A binder for this site on the lipocalin-like domain-containing protein from Cyanobacteriota has to cover a surface that is both acidic and greasy. Aspartates and glutamates, most of them in loops, lie among aromatic, aliphatic and methionine side chains, so burying the nonpolar groups also risks stripping water from charged ones.

The target sequence is: MSVTKLEKAEADHGFIGIWHIYEMSEWDEDYFNMETQAYIEIQADNSGDFQFGLVSGYIDGYIEQTGDKERLSFTWEGQDEMDEANGSGWLELNGDDDVEGLIGFHMGDRSTFQAKRAS

The starting design, a 63-residue helical minibinder, is: RPRLISFREFRKRSGEILEAKADYLEYMQEFIRENPGEAEEYQAKLAYHEERFEKLLEREAAR

Predicted complex (target, then binder):
Amino acid sequence: MSVTKLEKAEADHGFIGIWHIYEMSEWDEDYFNMETQAYIEIQADNSGDFQFGLVSGYIDGYIEQTGDKERLSFTWEGQDEMDEANGSGWLELNGDDDVEGLIGFHMGDRSTFQAKRAS
Amino acid sequence: RPRLISFREFRKRSGEILEAKADYLEYMQEFIRENPGEAEEYQAKLAYHEERFEKLLEREAAR
């Protein structure tokens, strides 16, 4: 079968995959990569998980249209160090291999982030 | 009554990450010493952070 570059309609929703975070507004790289490479992973069903620094969580998300852009909006539940934590956030694509977004704690800190597709 | 500040909050006030983690462990030890009635809970948190400090040292040594 020949290649189809179907534009692939590509990309049904281009958020699927593993994204490595390389910038956050509230924390520097020394913090957000202190435990492991900071990341967000999105599955086909818009679930996923993330970790930055000592914060990790499971994502429950949905795709929405905002103007002429797509956004994956989500809530999350997980841990901040040894404490349970939860919050919300979103991602938007900047081309096929870059996203920006926000991760926030319920009634707490919020940070922007930027990430690159890992593979 | 005083509460234990998380490392995430503590780090915002400290410099290099390795130094911040070492200082945080000292802060926790003093906190536990001053609050003996809840030592069991805070000892678990201290062990958690000690383990993370070891992992951080290994990562930095590999650079």

All structures and outcomes here are computed, and none is measured in an experiment. Each step makes substitutions in the template, the best design so far, and is judged against it.

Step 1 combines R8L in helix 1 with R52T in helix 3, and the variant is predicted to bind far more weakly. In the template, R8 lies against target W27, Y31, D80 and F105 and forms salt bridges with D80 and D109, while binder R52 pairs with target E35 and touches L54. The variant cannot be placed reliably on the target. Loss of charge pairing is a plausible cause, but the substitutions cannot be judged separately, and both are discarded.

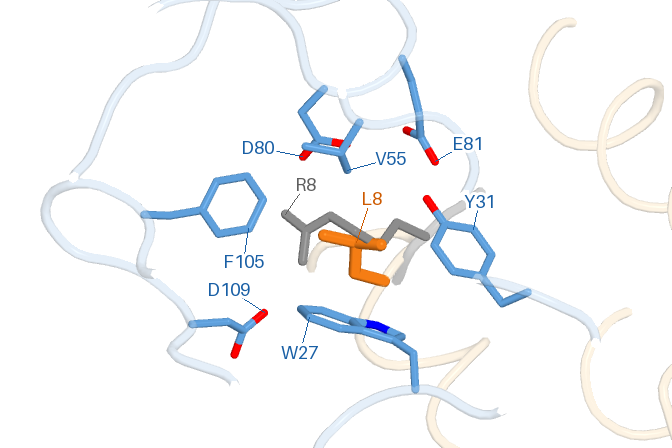
R8L is shown with target W27, Y31, D80, F105 and D109, with the old side chain gray, the new one orange and target residues blue. Only one of the repeated predictions is pictured each time, with dashes for its possible hydrogen bonds; some don't hold up in repeat predictions, and the text doesn't count them.

Step 2 makes the loop substitutions I5M and E16P, and predicted binding becomes tighter. Neither position holds a lasting contact with the target before or after. Binder R13, however, gains hydrogen bonds to the backbone of target M24 and S25 and rests against E26. Proline restricts backbone motion and may settle the loop carrying R13, although M5 could also contribute. Both substitutions enter the template.

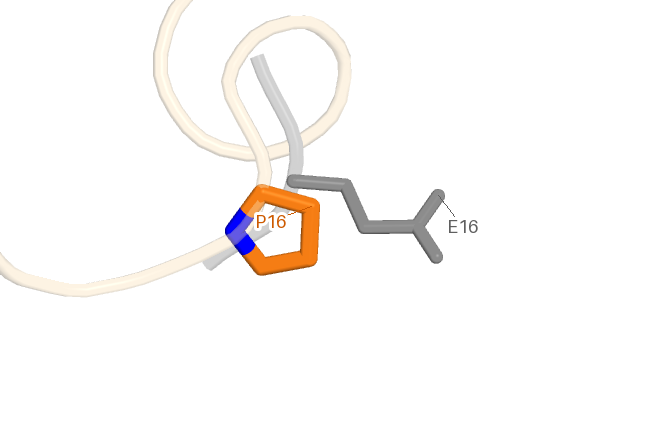
E16P is shown with no target residue near enough to draw.

In step 3, F7W, A44G, H49F and R52Q give a design predicted to bind far more weakly. Binder W7 keeps the contacts of F7, and G44 remains marginal to the interface. F49 reaches target L54 but lacks the histidine's hydrogen bond to E81, and binder Q52 gives up the salt bridge to target E35. The contacts of binder R13 also disappear. These polar losses may explain the decline, as may glycine's tendency to destabilize a helix. The template is unchanged.

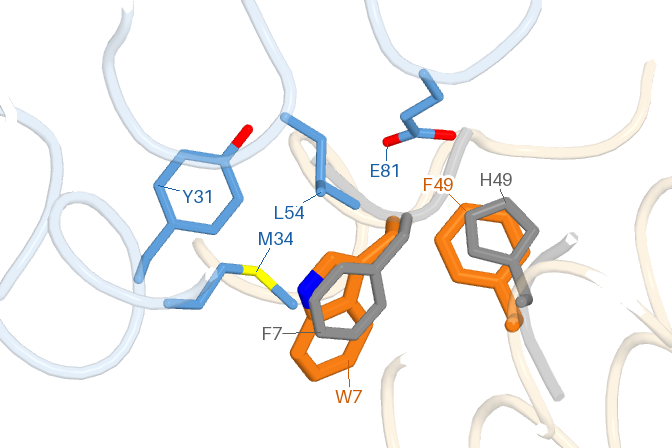
F7W and H49F are shown with target Y31, M34, L54 and E81.

Step 4 pairs R8L with R59Y and is predicted to weaken binding. Binder L8 still fits against the target's aromatic residues and adds V55, but it cannot form salt bridges with D80 and D109. In helix 3, Y59 loses the arginine's hydrogen bonds to the backbone of target M34 and E35. Nonpolar contact apparently does not make up for the combined polar losses, and neither substitution is kept.

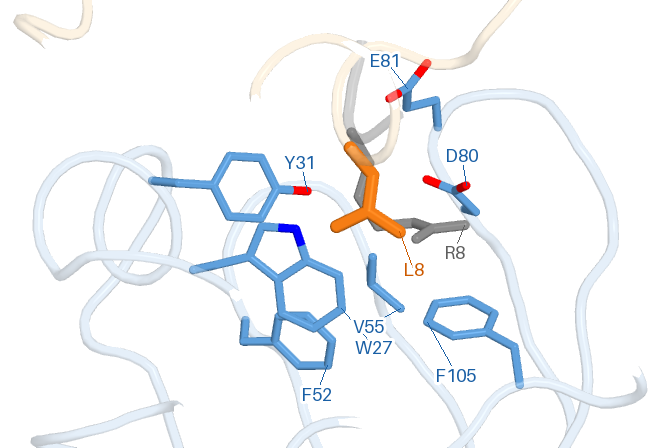
R8L is shown among target W27, Y31, V55, D80 and F105.

With F7M, I17D, A44V and L56I, step 5 leaves predicted binding about the same. Binder M7 preserves the contacts with target Y31, M34 and E81, and binder I56 still meets M34. In helix 2, D17 loses touch with target D30, whereas binder V44 sits more fully against target M82. Elsewhere, binder R11 gains a salt bridge to D30 as binder K45 loses its own to target D83. Gains and losses may cancel, and the template stays.

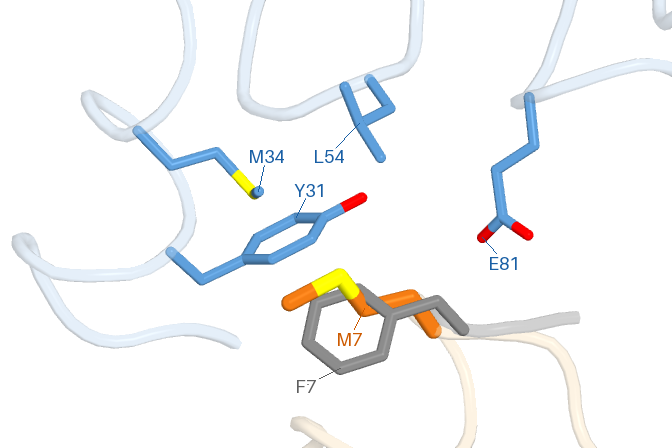
F7M is shown beside target Y31, M34, L54 and E81.

Step 6 introduces K45A and Y48F in helix 3, and the design is predicted to bind more weakly. Alanine removes the lysine's salt bridge to target D83 and most of its contact with M82. Binder F48 lies against target E81 and M82 as the tyrosine does. The contacts point to K45A as the likelier cause, though a role for the tyrosine hydroxyl is not excluded. Both are set aside.

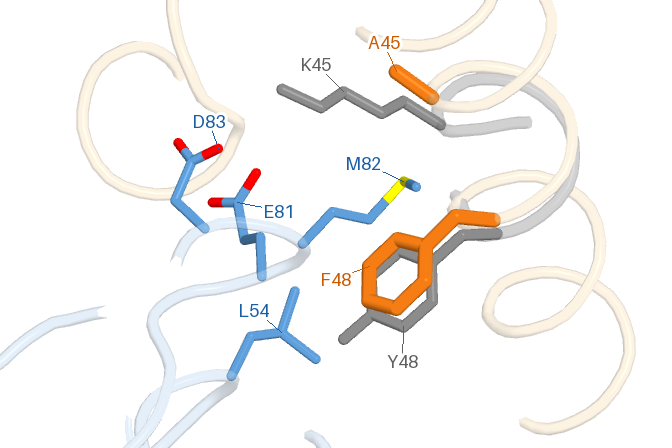
Y48F and K45A are shown with target L54, E81, M82 and D83.

The step 7 variant, carrying A44R and R52I, is predicted to bind more tightly. Binder R44 only grazes target M82, as alanine does. Binder I52 keeps the contact with target L54 and gives up the salt bridge to E35, which is thus dispensable in this setting. Isoleucine may suit the neighboring leucine better, while R44 preserves the binder's net charge, but no new contact explains the gain. Both are carried forward.

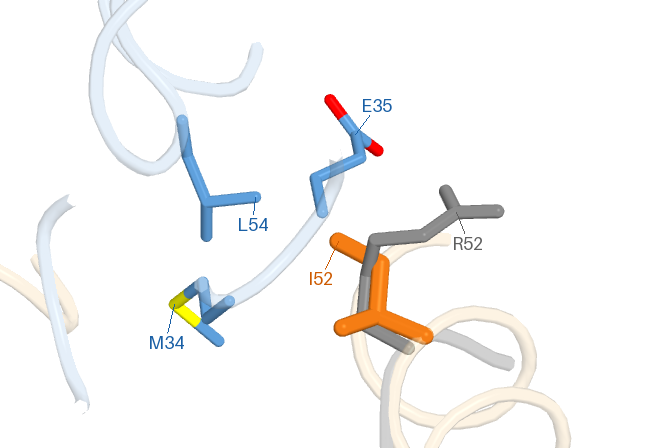
R52I is shown with target M34, E35 and L54.

Step 8 makes R11L, R44N, I52L and R59Y, and predicted binding is much weaker. In helix 1, L11 exchanges a salt bridge with target D28 for contact with Y31. Binder N44 leaves target M82, position 52 moves from target L54 to M34, and binder Y59 settles against target E29, D30 and N33. Binder R8 also loses its backbone hydrogen bond to target E81. The new contacts seem a poor exchange for the old, and the template is retained.

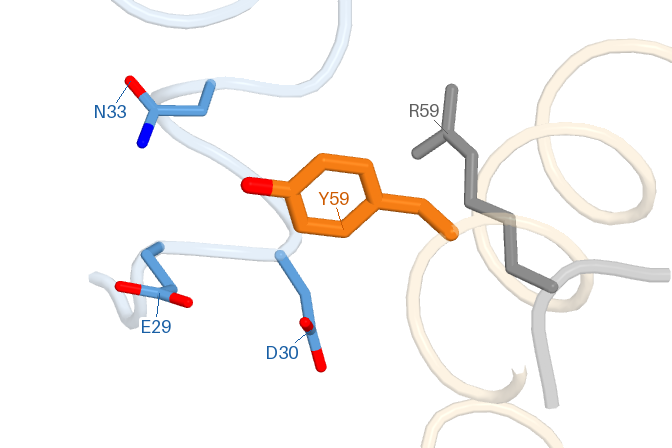
R59Y is shown with target E29, D30 and N33, with the old binder overlaid on the new pose.

In step 9, R11L together with Y48K is predicted to weaken binding sharply. The substitutions remove the charge that pairs with target D28 and the ring that covers E81 and M82. No dependable arrangement of the complex emerges, so the new contacts are unknown. R11L is shared with step 8, which suggests a need for positive charge here without isolating it. The variant is dropped.

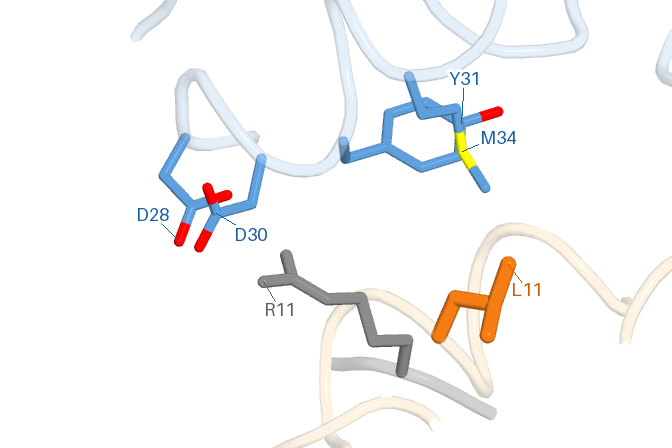
R11L is shown with target D28, D30, Y31 and M34.

Step 10 tests K21Y and R59E, with essentially no change in predicted binding. In helix 2, Y21 turns a glancing contact with target M34 into steady packing. Binder E59 loses the hydrogen bonds to the backbone of target M34 and E35. Either those bonds matter little or the tyrosine offsets their loss. The template remains as it is.

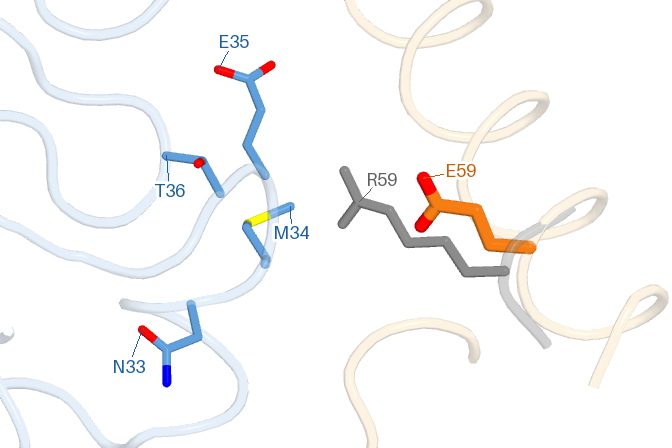
R59E is shown near target N33, M34, E35 and T36.

After F7H, P16V, K45L and L56F in step 11, the design is predicted to bind far more weakly. Binder H7 leaves target Y31 and M34 for L54 and a further hydrogen bond to E81. None of the other new side chains holds on to the target, and the salt bridge to its D83 is gone. The whole binder shifts, perhaps partly because polar histidine suits the Y31 and M34 patch less well than phenylalanine or methionine. Nothing is kept.

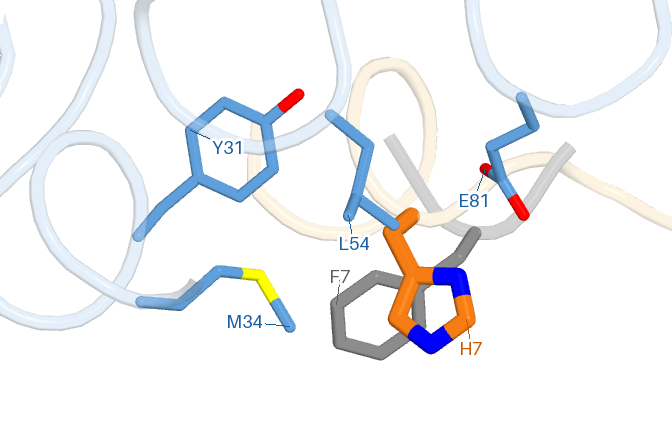
F7H is shown with target Y31, M34, L54 and E81.

Step 12 changes adjacent residues, F7L and R8E, and predicted binding weakens greatly. The template uses these positions to cover target W27, Y31, M34 and F105, whereas the variant finds no well-defined placement. Glutamate would bring negative charge to where arginine pairs with target D80 and D109, so repulsion is a likely cause, although the share of F7L is unknown. Both are rejected.

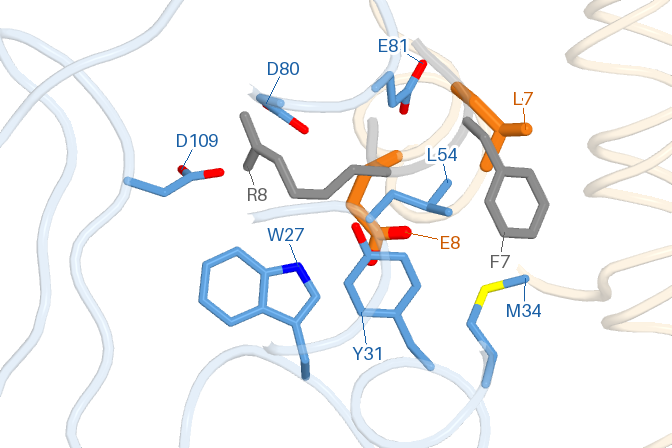
R8E and F7L are shown with target W27, Y31, M34, D80 and D109.

S14A and K45Q, in step 13, yield a variant predicted to bind more weakly. Binder A14, in a loop, merely brushes target D28. Binder Q45 maintains contact with target M82 but, being neutral, forms no salt bridge to D83. Together with step 6, this suggests that the lysine's charge is useful beyond its packing, though its pairing lapses without net cost in step 5. The template keeps S14 and K45.

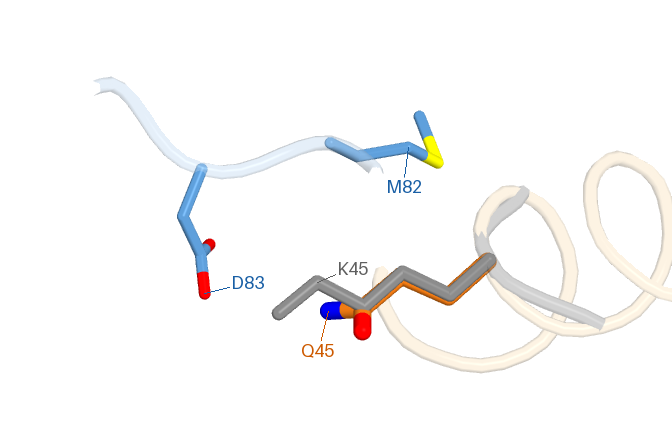
K45Q is shown with target M82 and D83.

Step 14 brings in R11K, S14R, I17L and K21Y, and the design is predicted to bind more tightly. Binder K11 pairs with target D30 instead of D28 and lies against Y31, while binder R14 sits at the edge of contact with D28. Binder L17 retains packing against D30 and M34 and adds a backbone hydrogen bond to D30, and binder Y21 also meets M34. Target W27 gains a backbone hydrogen bond with binder R8 and contact with binder K12, although binder L56 lets go of M34 and binder R59 of target E35. A closer fit around W27, D30 and Y31 may account for the improvement, and all four substitutions join the template.

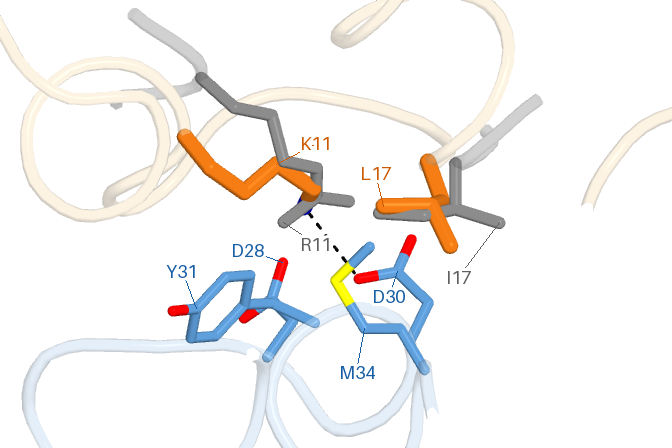
I17L and R11K are shown with target D28, D30, Y31 and M34.

Step 15 applies L17F and Y48L, and much weaker binding is predicted. Binder F17 loses the leucine's hold on target D30 and M34, possibly because the ring is too bulky. Binder L48 still touches target E81 and M82, but binder R8 loses its backbone hydrogen bond to E81. A new hydrogen bond from binder S6 to target D80 evidently does not compensate, and the template stands.

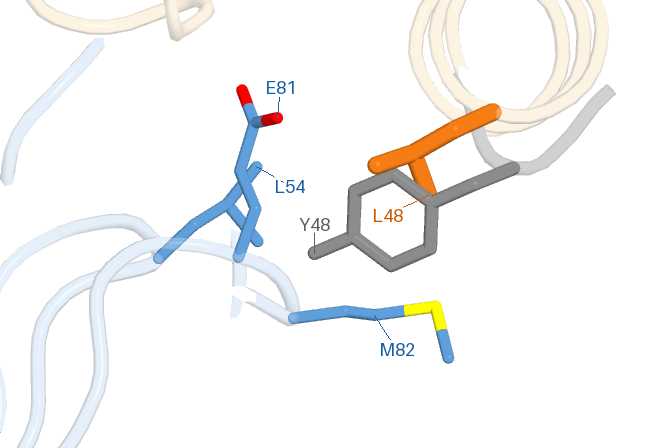
Y48L is shown with target L54, E81 and M82.

In step 16, the variant with R8K, K11E, R44E and Y48E is predicted to bind far more weakly. It has no reliable position on the target. Judging from the template, E11 would face target D30 and binder E48 would face target E81, making repulsion probable. Lysine at position 8 keeps the charge but lacks arginine's flat guanidinium group, and its own effect cannot be separated. These substitutions are discarded.

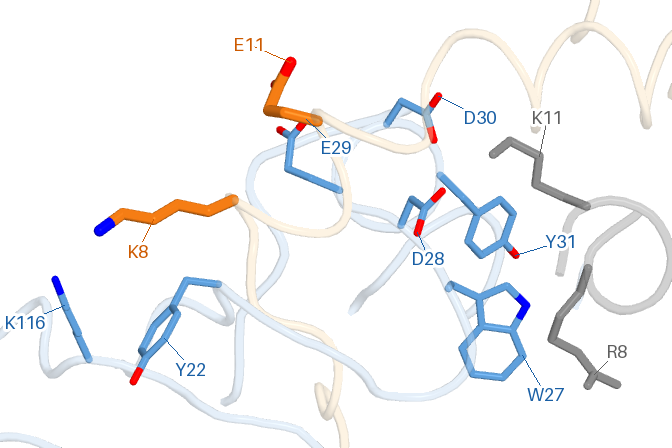
R8K and K11E are shown with target W27, D28, D30 and Y31, with the variant overlaid on the earlier design's pose.

The best design is the step 14 template, which is predicted to bind far more tightly than the starting design and has a confidently modelled interface. It carries I5M, R11K, S14R, E16P, I17L, K21Y, A44R and R52I.

Its sequence is: RPRLMSFREFKKRRGPLLEAYADYLEYMQEFIRENPGEAEEYQRKLAYHEEIFEKLLEREAAR

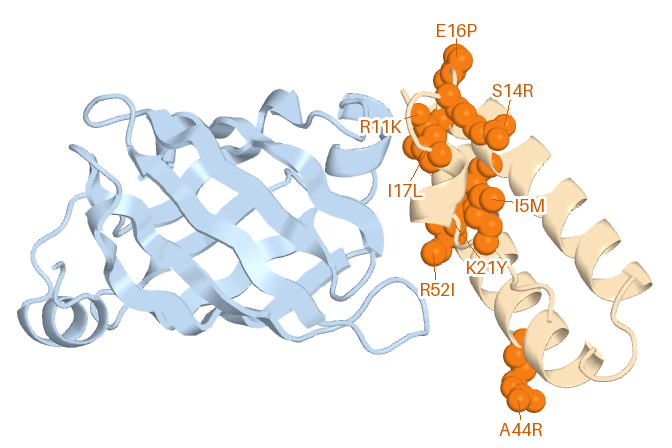
The final complex is shown with the target pale blue, the binder pale orange and side chains that differ from the start as orange spheres.

The predictions favor long, positively charged side chains that pair with this target's carboxylates while lying against its nonpolar groups. Arginine at binder position 8 does both, reaching target D80 and D109 among W27, Y31 and F105. Basic residues at binder positions 11, 12 and 45 serve target D28 or D30, E26 and D109, and D83, respectively. Around target Y31 and M34, the favored binder residues are hydrophobic: phenylalanine or perhaps methionine at 7 and leucine at 17, with tyrosine accommodated at 21. In helix 3, the best design sets isoleucine at 52 against target L54, tyrosine at 48 over E81 and M82, and a hydrogen-bonding histidine at 49 beside E81.

The predictions disfavor removing positive charge at binder positions 8, 11 and 45, placing acids opposite the target's own, and replacing the ring at 48, while position 59 appears more tolerant. Because every substitution is made alongside others, these preferences are inferences from combinations.